Client: What is the target, and where does the binder sit on it?

Consultant: It is a cupin domain-containing protein from Desulfovibrionaceae, possibly just one domain of it. The binder, a nanobody, covers a patch of strands and neighboring loops. All structures and outcomes here come from models, with no experimental test behind them.

Client: These are the sequences, each numbered sequentially, without an antibody scheme.

Target: MAGQQDQSPHYAIAGRQSIVETPDVRVTLMTLAPGEATPWHSHSAITDTAFRLDGEVEVQAREPEEAIRLLPGEPCRMEPGRAHRVVNAGQTHCRFLLVQGVGPYDFLKV

Starting binder: QVQLVETGGGLVQPGGSLKLSCAASGSISSFAYVGWYRQAPGKQRELVATMDTLFGASSEDSVKGRFTISRDNAKNTVYLQMNSLKPEDTAVYYCNADPGRIDEPDYWGQGTQVTVSS

A model of the two together, with the target as the first chain:
Amino acid sequence: MAGQQDQSPHYAIAGRQSIVETPDVRVTLMTLAPGEATPWHSHSAITDTAFRLDGEVEVQAREPEEAIRLLPGEPCRMEPGRAHRVVNAGQTHCRFLLVQGVGPYDFLKV
Amino acid sequence: QVQLVETGGGLVQPGGSLKLSCAASGSISSFAYVGWYRQAPGKQRELVATMDTLFGASSEDSVKGRFTISRDNAKNTVYLQMNSLKPEDTAVYYCNADPGRIDEPDYWGQGTQVTVSS
Repeated sequence: MAGQQDQSPHYAIAGRQSIVETPDVRVTLMTLAPGEATPWHSHSAITDTAFRLDGEVEVQAREPEEAIRLLPGEPCRMEPGRAHRVVNAGQTHCRFLLVQGVGPYDFLKV
Repeated sequence: QVQLVETGGGLVQPGGSLKLSCAASGSISSFAYVGWYRQAPGKQRELVATMDTLFGASSEDSVKGRFTISRDNAKNTVYLQMNSLKPEDTAVYYCNADPGRIDEPDYWGQGTQVTVSS
């Protein structure tokens, strides 16, 4: 915290690297800094499947309320219509792979 | 704490252009995600275009090549340039600013109506 060198405010860092993008499927590498989260959202047609790569990653969902700490190698799926977000649950940057499909993509902020 | 006010909506013919503005009452540079959403009657609010500090601007497929998001941090304003408008673009357009933090809510504007009809 002390010793930050830049002269401007940083935007919070939600790194996104597109790996695959087709009409039916998106695969994205996501990076979150400590304290960061994706927006709460849902999708009308696609399933979000998240895989932890490093750091502490938690998927939070509604109806029912769940908080799922991701384990390495295990998929966490959010079916169409279900509101969810991904949070950094740790004290270092975290990364997760987000696989979205199969079907037309939308992003419904809730 | 932050208030967002959209302007620039209106009635336009197909093929026309509009530029929407979203003025923020506080610093917009502190938000991880800024974006434009739209809601047509009977539909859910959907993402149109988003911008963050790492990847810059992107637009959804249905508007790609036609709509461009931009921002001016000095003016605390986010813009949506809308070209080649179609009747399907008719909706209320909302500005959203999200800190991207676990313990903070996002902020929404009141919306501005865009109507595309001949």

Every change is to the binder. What does G56I in CDR2 do?

Consultant: G56 has no steady contact with the target. With isoleucine, predicted binding is much weaker, and no reliable pose emerges. Perhaps the loop, as it sits here, needs glycine's flexibility.

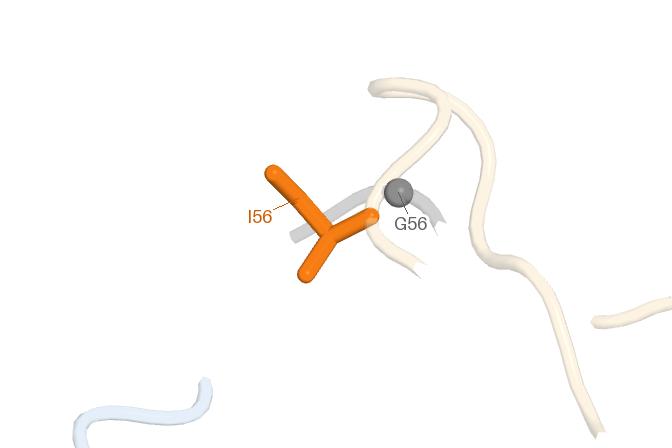
G56I, with the old side chain gray and the new one orange; target residues, blue in close-ups, are too distant to appear. Each close-up shows one of several predicted models, with close polar atoms joined by dashes; the description keeps to bonds found in a majority of the models.

Client: What about D98N/P99G in CDR3?

Consultant: D98 forms a salt bridge with target K109, and P99 grazes target A12. The pair is expected to hurt badly, leaving the pose uncertain. Losing the charge or loosening the loop could each be responsible.

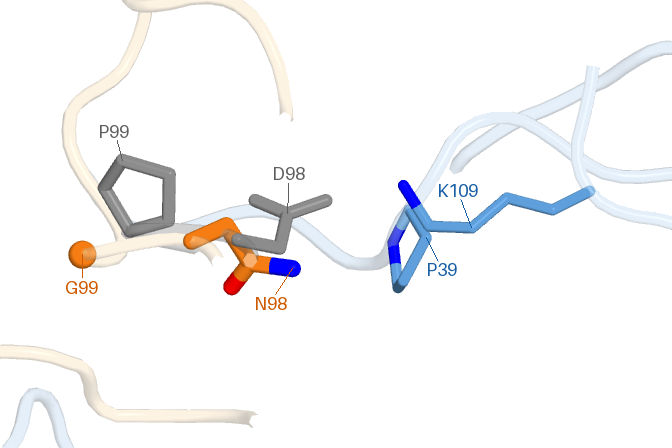
D98N/P99G with target P39 and K109.

Client: And F55L/P99L?

Consultant: F55, in CDR2, rests on target G15, while P99 only brushes A12. This candidate is a better predicted binder and becomes the best design so far. The pose shifts: L55 lies against target Y11 and R16, and L99 still just brushes A12. Binder S30, A32 and Y33 gain contacts with target A12, P39 and K109 respectively, while binder Y37 leaves K109 and R101 eases off G35. The new seating may explain the gain, but neither change can be credited alone.

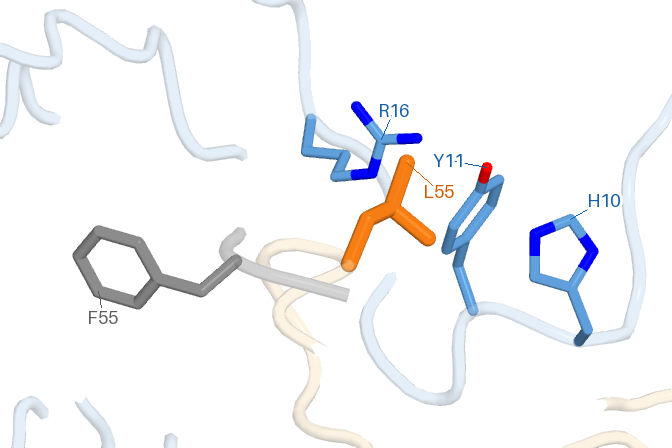
F55L with target H10, Y11 and R16.

Client: Building on that, what does T53F do?

Consultant: T53, in CDR2, lightly touches target Y11, I13, R16 and M30. Predicted binding is far weaker, with no dependable pose. The ring may not fit with the loop in this arrangement.

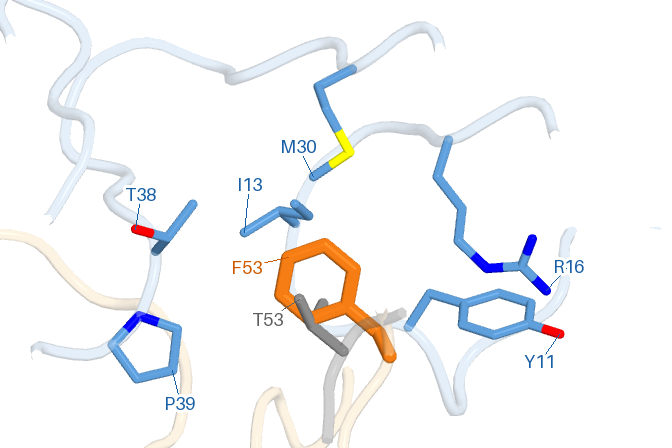
T53F with target Y11, I13, R16, M30, T38 and P39.

Client: How does R101G fare?

Consultant: This CDR3 arginine skims target G35, E36, A37 and R85. Glycine makes a much poorer predicted binder that the model cannot place confidently. Such light contacts hardly explain it; the loop may become too flexible.

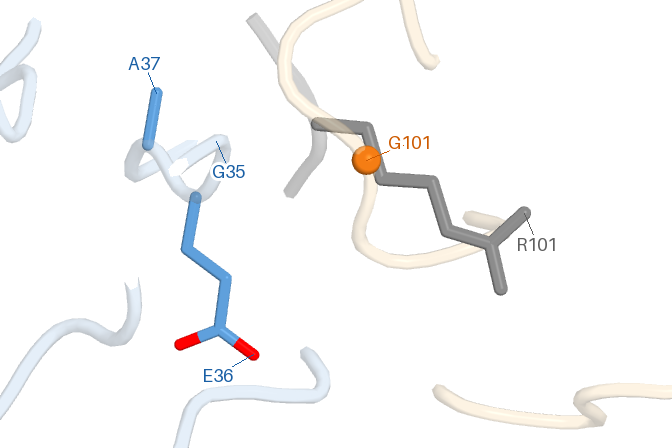
R101G with target G35, E36 and A37.

Client: What about S30P in CDR1?

Consultant: Binder S30 sits against target Y11 and A12 and hydrogen-bonds to the backbone of A12. Proline is expected to hurt greatly, and no clear pose remains. It has no hydrogen-bond donor and constrains the backbone, either of which could matter.

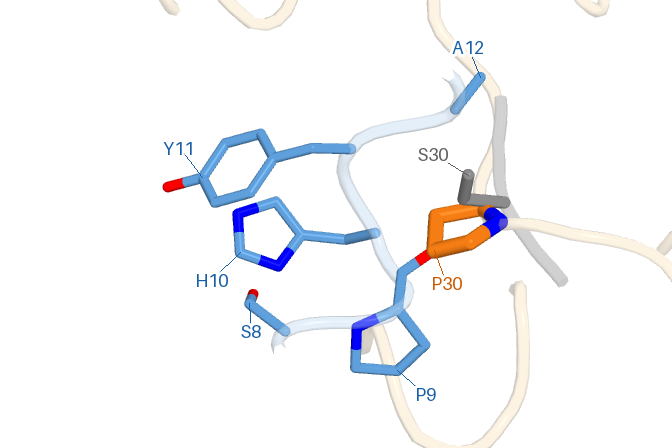
S30P beside target residues S8 through A12.

Client: What does G56I do with F55L/P99L present?

Consultant: G56 still lacks a steady partner. This time predicted binding is stronger, so the change is kept. I56 packs against target R26 and Y105, although binder Y33 loses its contact with P39. The shifted pose probably brings the aromatic ring and the arginine's hydrocarbon stem within reach.

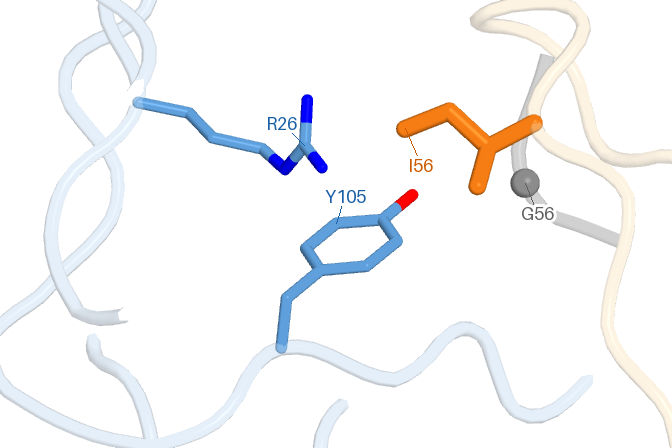
G56I with target R26 and Y105.

Client: How about I102V in CDR3?

Consultant: I102 contacts target G35, E36 and V87, and its backbone hydrogen-bonds to the G35 backbone and to R85. Valine gives a poorer predicted binder. Both bonds survive and binder Y33 regains P39, but the E36 contact goes, suggesting that valine is too short.

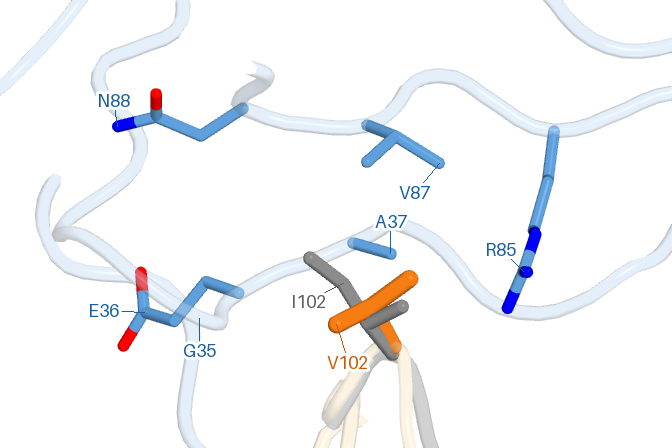
I102V with target G35, E36, R85 and V87.

Client: And L54N in CDR2?

Consultant: L54 nestles against target T28, M30 and Y105. Predicted binding is much weaker, and the pose becomes unreliable. A polar amide probably suits this largely nonpolar patch poorly.

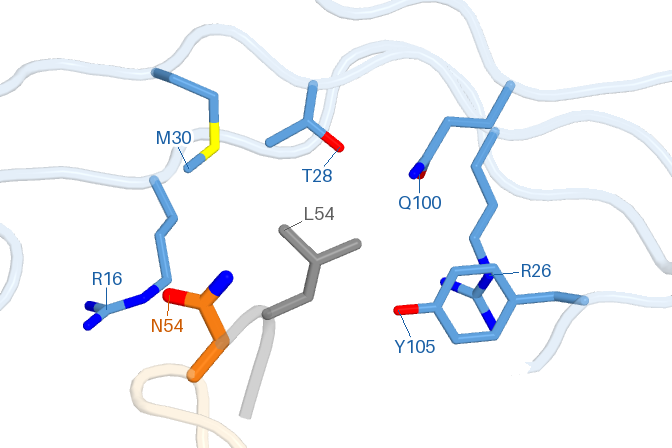
L54N with target T28, M30 and Y105.

Client: What happens with S30M?

Consultant: In the best design so far, binder S30 only grazes target H10, Y11 and A12. Methionine is expected to hurt severely, with no settled pose. Taken with proline, this suggests a preference for a small polar residue, though the faint contacts say little.

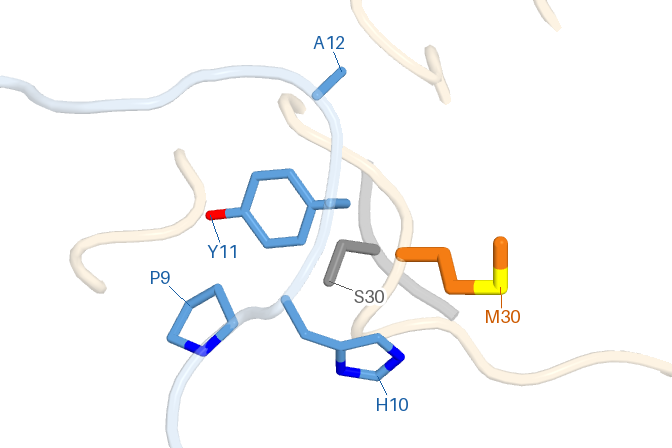
S30M with target P9, H10, Y11 and A12.

Client: What about I56D?

Consultant: I56 leans on target R26 and Y105. Aspartate yields a far poorer predicted binder, without a trustworthy pose. Although it could in principle pair with the arginine, the spot seems to reward nonpolar packing more.

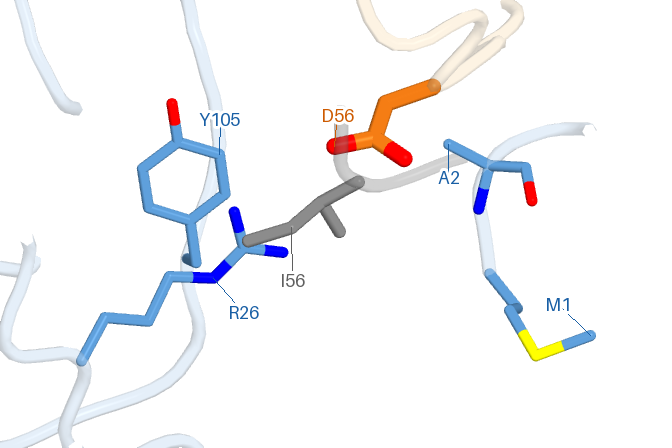
I56D with target M1, A2, R26 and Y105.

Client: And G26S in CDR1?

Consultant: Binder G26 makes no lasting target contact. Predicted binding is much weaker with serine, which makes none either. Binder Y33 regains P39, but T53 loses its backbone hydrogen bond to target R16 and its contact with F107. The effect looks indirect, perhaps through a backbone shape that favors glycine.

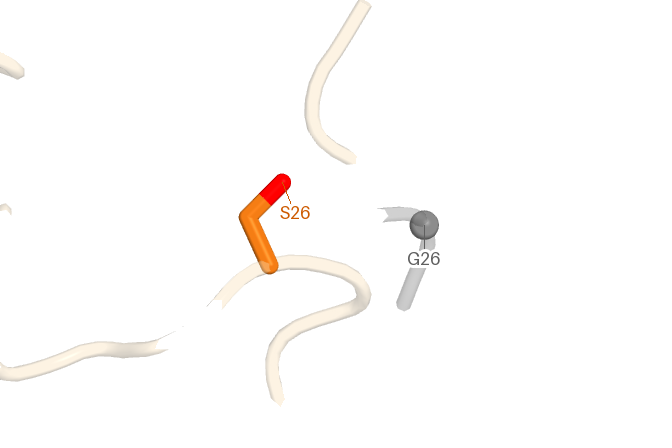
G26S, with no target residue near enough to draw.

Client: What does G26L/R101T do?

Consultant: Binder G26 stays clear of the target, and R101 just brushes target G35 and A37. Together the changes are expected to hurt badly, and no convincing pose appears. Other replacements at both positions also lower predicted binding, so either could be responsible.

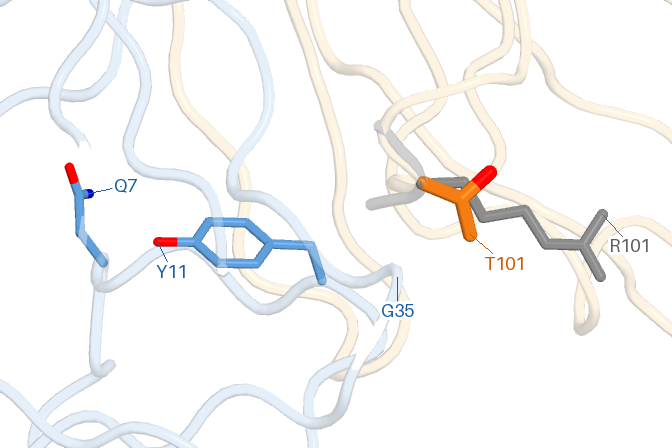
R101T with target Q7, Y11 and G35.

Client: How does I102L compare?

Consultant: I102 has its two backbone hydrogen bonds and its packing on target G35, E36 and V87. Predicted binding is weaker with leucine. It keeps the G35 bond and the V87 contact, but loses the R85 bond and the packing on G35 and E36. The two side chains are the same size, so branching likely matters.

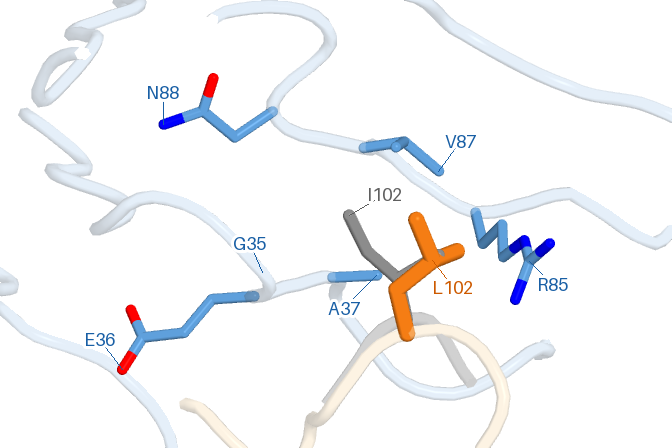
I102L with target G35, E36, R85 and V87.

Client: And I56M?

Consultant: Isoleucine there lies against target R26 and Y105. Methionine makes a poorer predicted binder. It touches the same two residues, so the contacts do not explain the drop; its greater flexibility might.

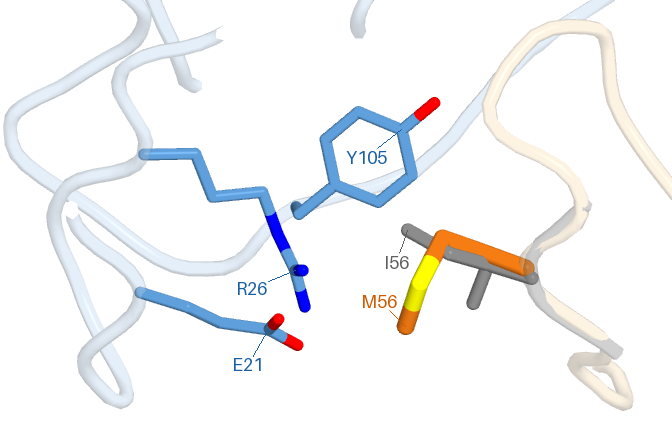
I56M with target E21, R26 and Y105.

Client: What about I102E?

Consultant: I102 fits against target G35, E36 and V87, with its backbone bonded to G35 and R85. Predicted binding is far weaker, and the model finds no firm pose. A negative charge beside nonpolar V87 and acidic E36 is probably unfavorable.

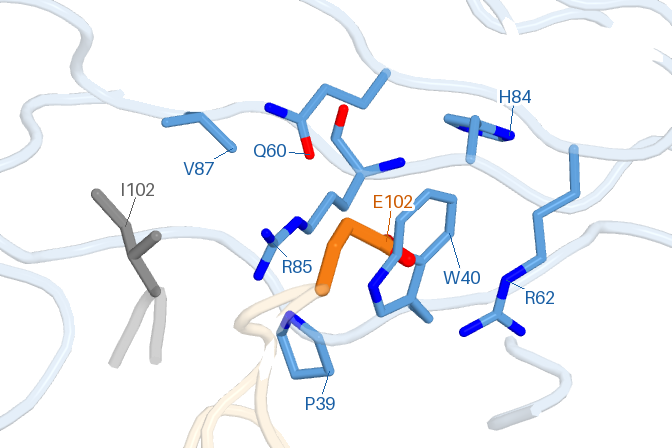
I102E with target P39, W40, R85 and V87.

Client: What does T53F do with I56 present?

Consultant: T53 now contacts target P39 and F107, and its backbone hydrogen-bonds to R16. The change is expected to help and is carried forward. F53 keeps that bond and packs among target M30, T38, P39, H41, L98 and F107, while binder Y33 regains P39. The ring appears to fill a mostly hydrophobic pocket. Only G56I separates this from the earlier T53F candidate, so I56 may position the loop for it.

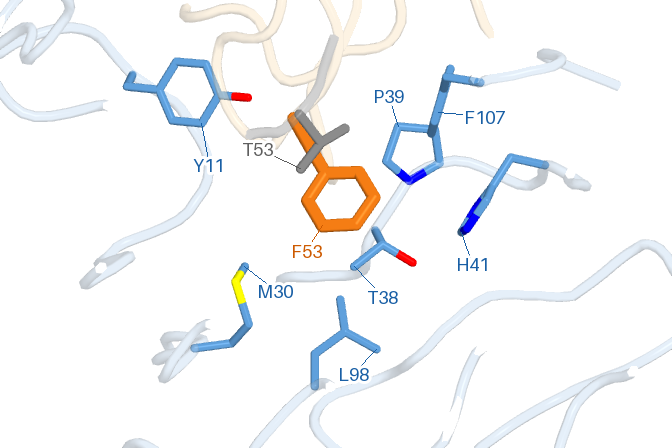
T53F with target M30, T38, P39, H41, L98 and F107.

Client: And D52F/F53T?

Consultant: D52, in CDR2, hydrogen-bonds to target Y105 and touches Y105 and F107, while F53 occupies the pocket. This candidate is a much poorer predicted binder, with no reliable pose. It gives up the ring at 53, but the earlier design with T53 and I56 does hold a pose, which implicates D52F too, perhaps through added bulk or the lost hydrogen bond.

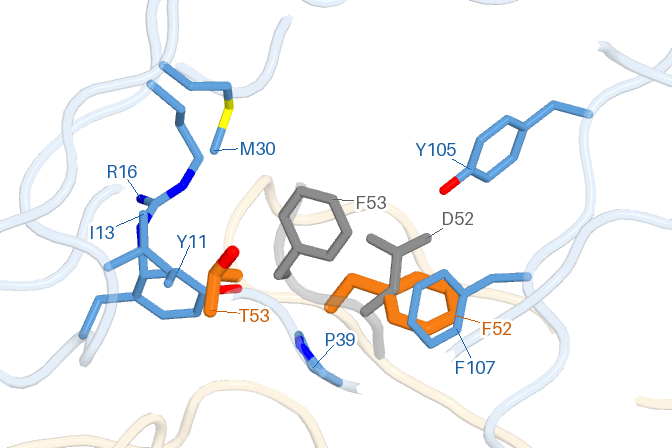
D52F/F53T with target M30, P39, Y105 and F107.

Client: Which design is best overall?

Consultant: The one carrying T53F/F55L/G56I/P99L. Its predicted binding is far stronger than the starting binder's, and its interface is modelled with confidence.

Final binder: QVQLVETGGGLVQPGGSLKLSCAASGSISSFAYVGWYRQAPGKQRELVATMDFLLIASSEDSVKGRFTISRDNAKNTVYLQMNSLKPEDTAVYYCNADLGRIDEPDYWGQGTQVTVSS

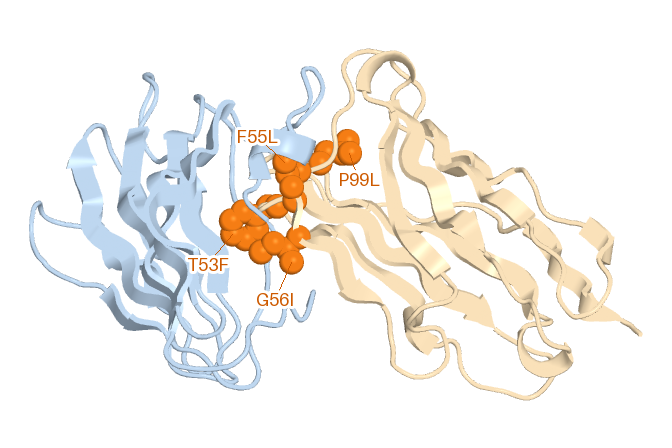
The final complex, with the target pale blue, the binder pale orange and the changed side chains as orange spheres.

Client: So what does this target want from a binder?

Consultant: The predictions favor a hydrophobic run in CDR2: an aromatic F53 in the pocket around target M30, P39 and F107, L54 on T28, M30 and Y105, L55 on R16, and a branched I56 on R26 and Y105. Beside them, binder D52 hydrogen-bonds to Y105. Context matters, since I56 is favored only after F55L/P99L, and F53 only after I56.

In CDR3, they favor isoleucine at 102 over valine or leucine, with the backbones of binder G100 and I102 bonded to target A37 and G35. The acidic binder residues D98 and D106 pair with target K109, and in CDR1 a small polar S30 bonds to target A12.

They argue against polar or charged side chains at binder positions 54, 56 and 102, and against bulk at 30 and probably 52. They also discourage replacing binder G26 or R101, even though these make little or no contact with the target.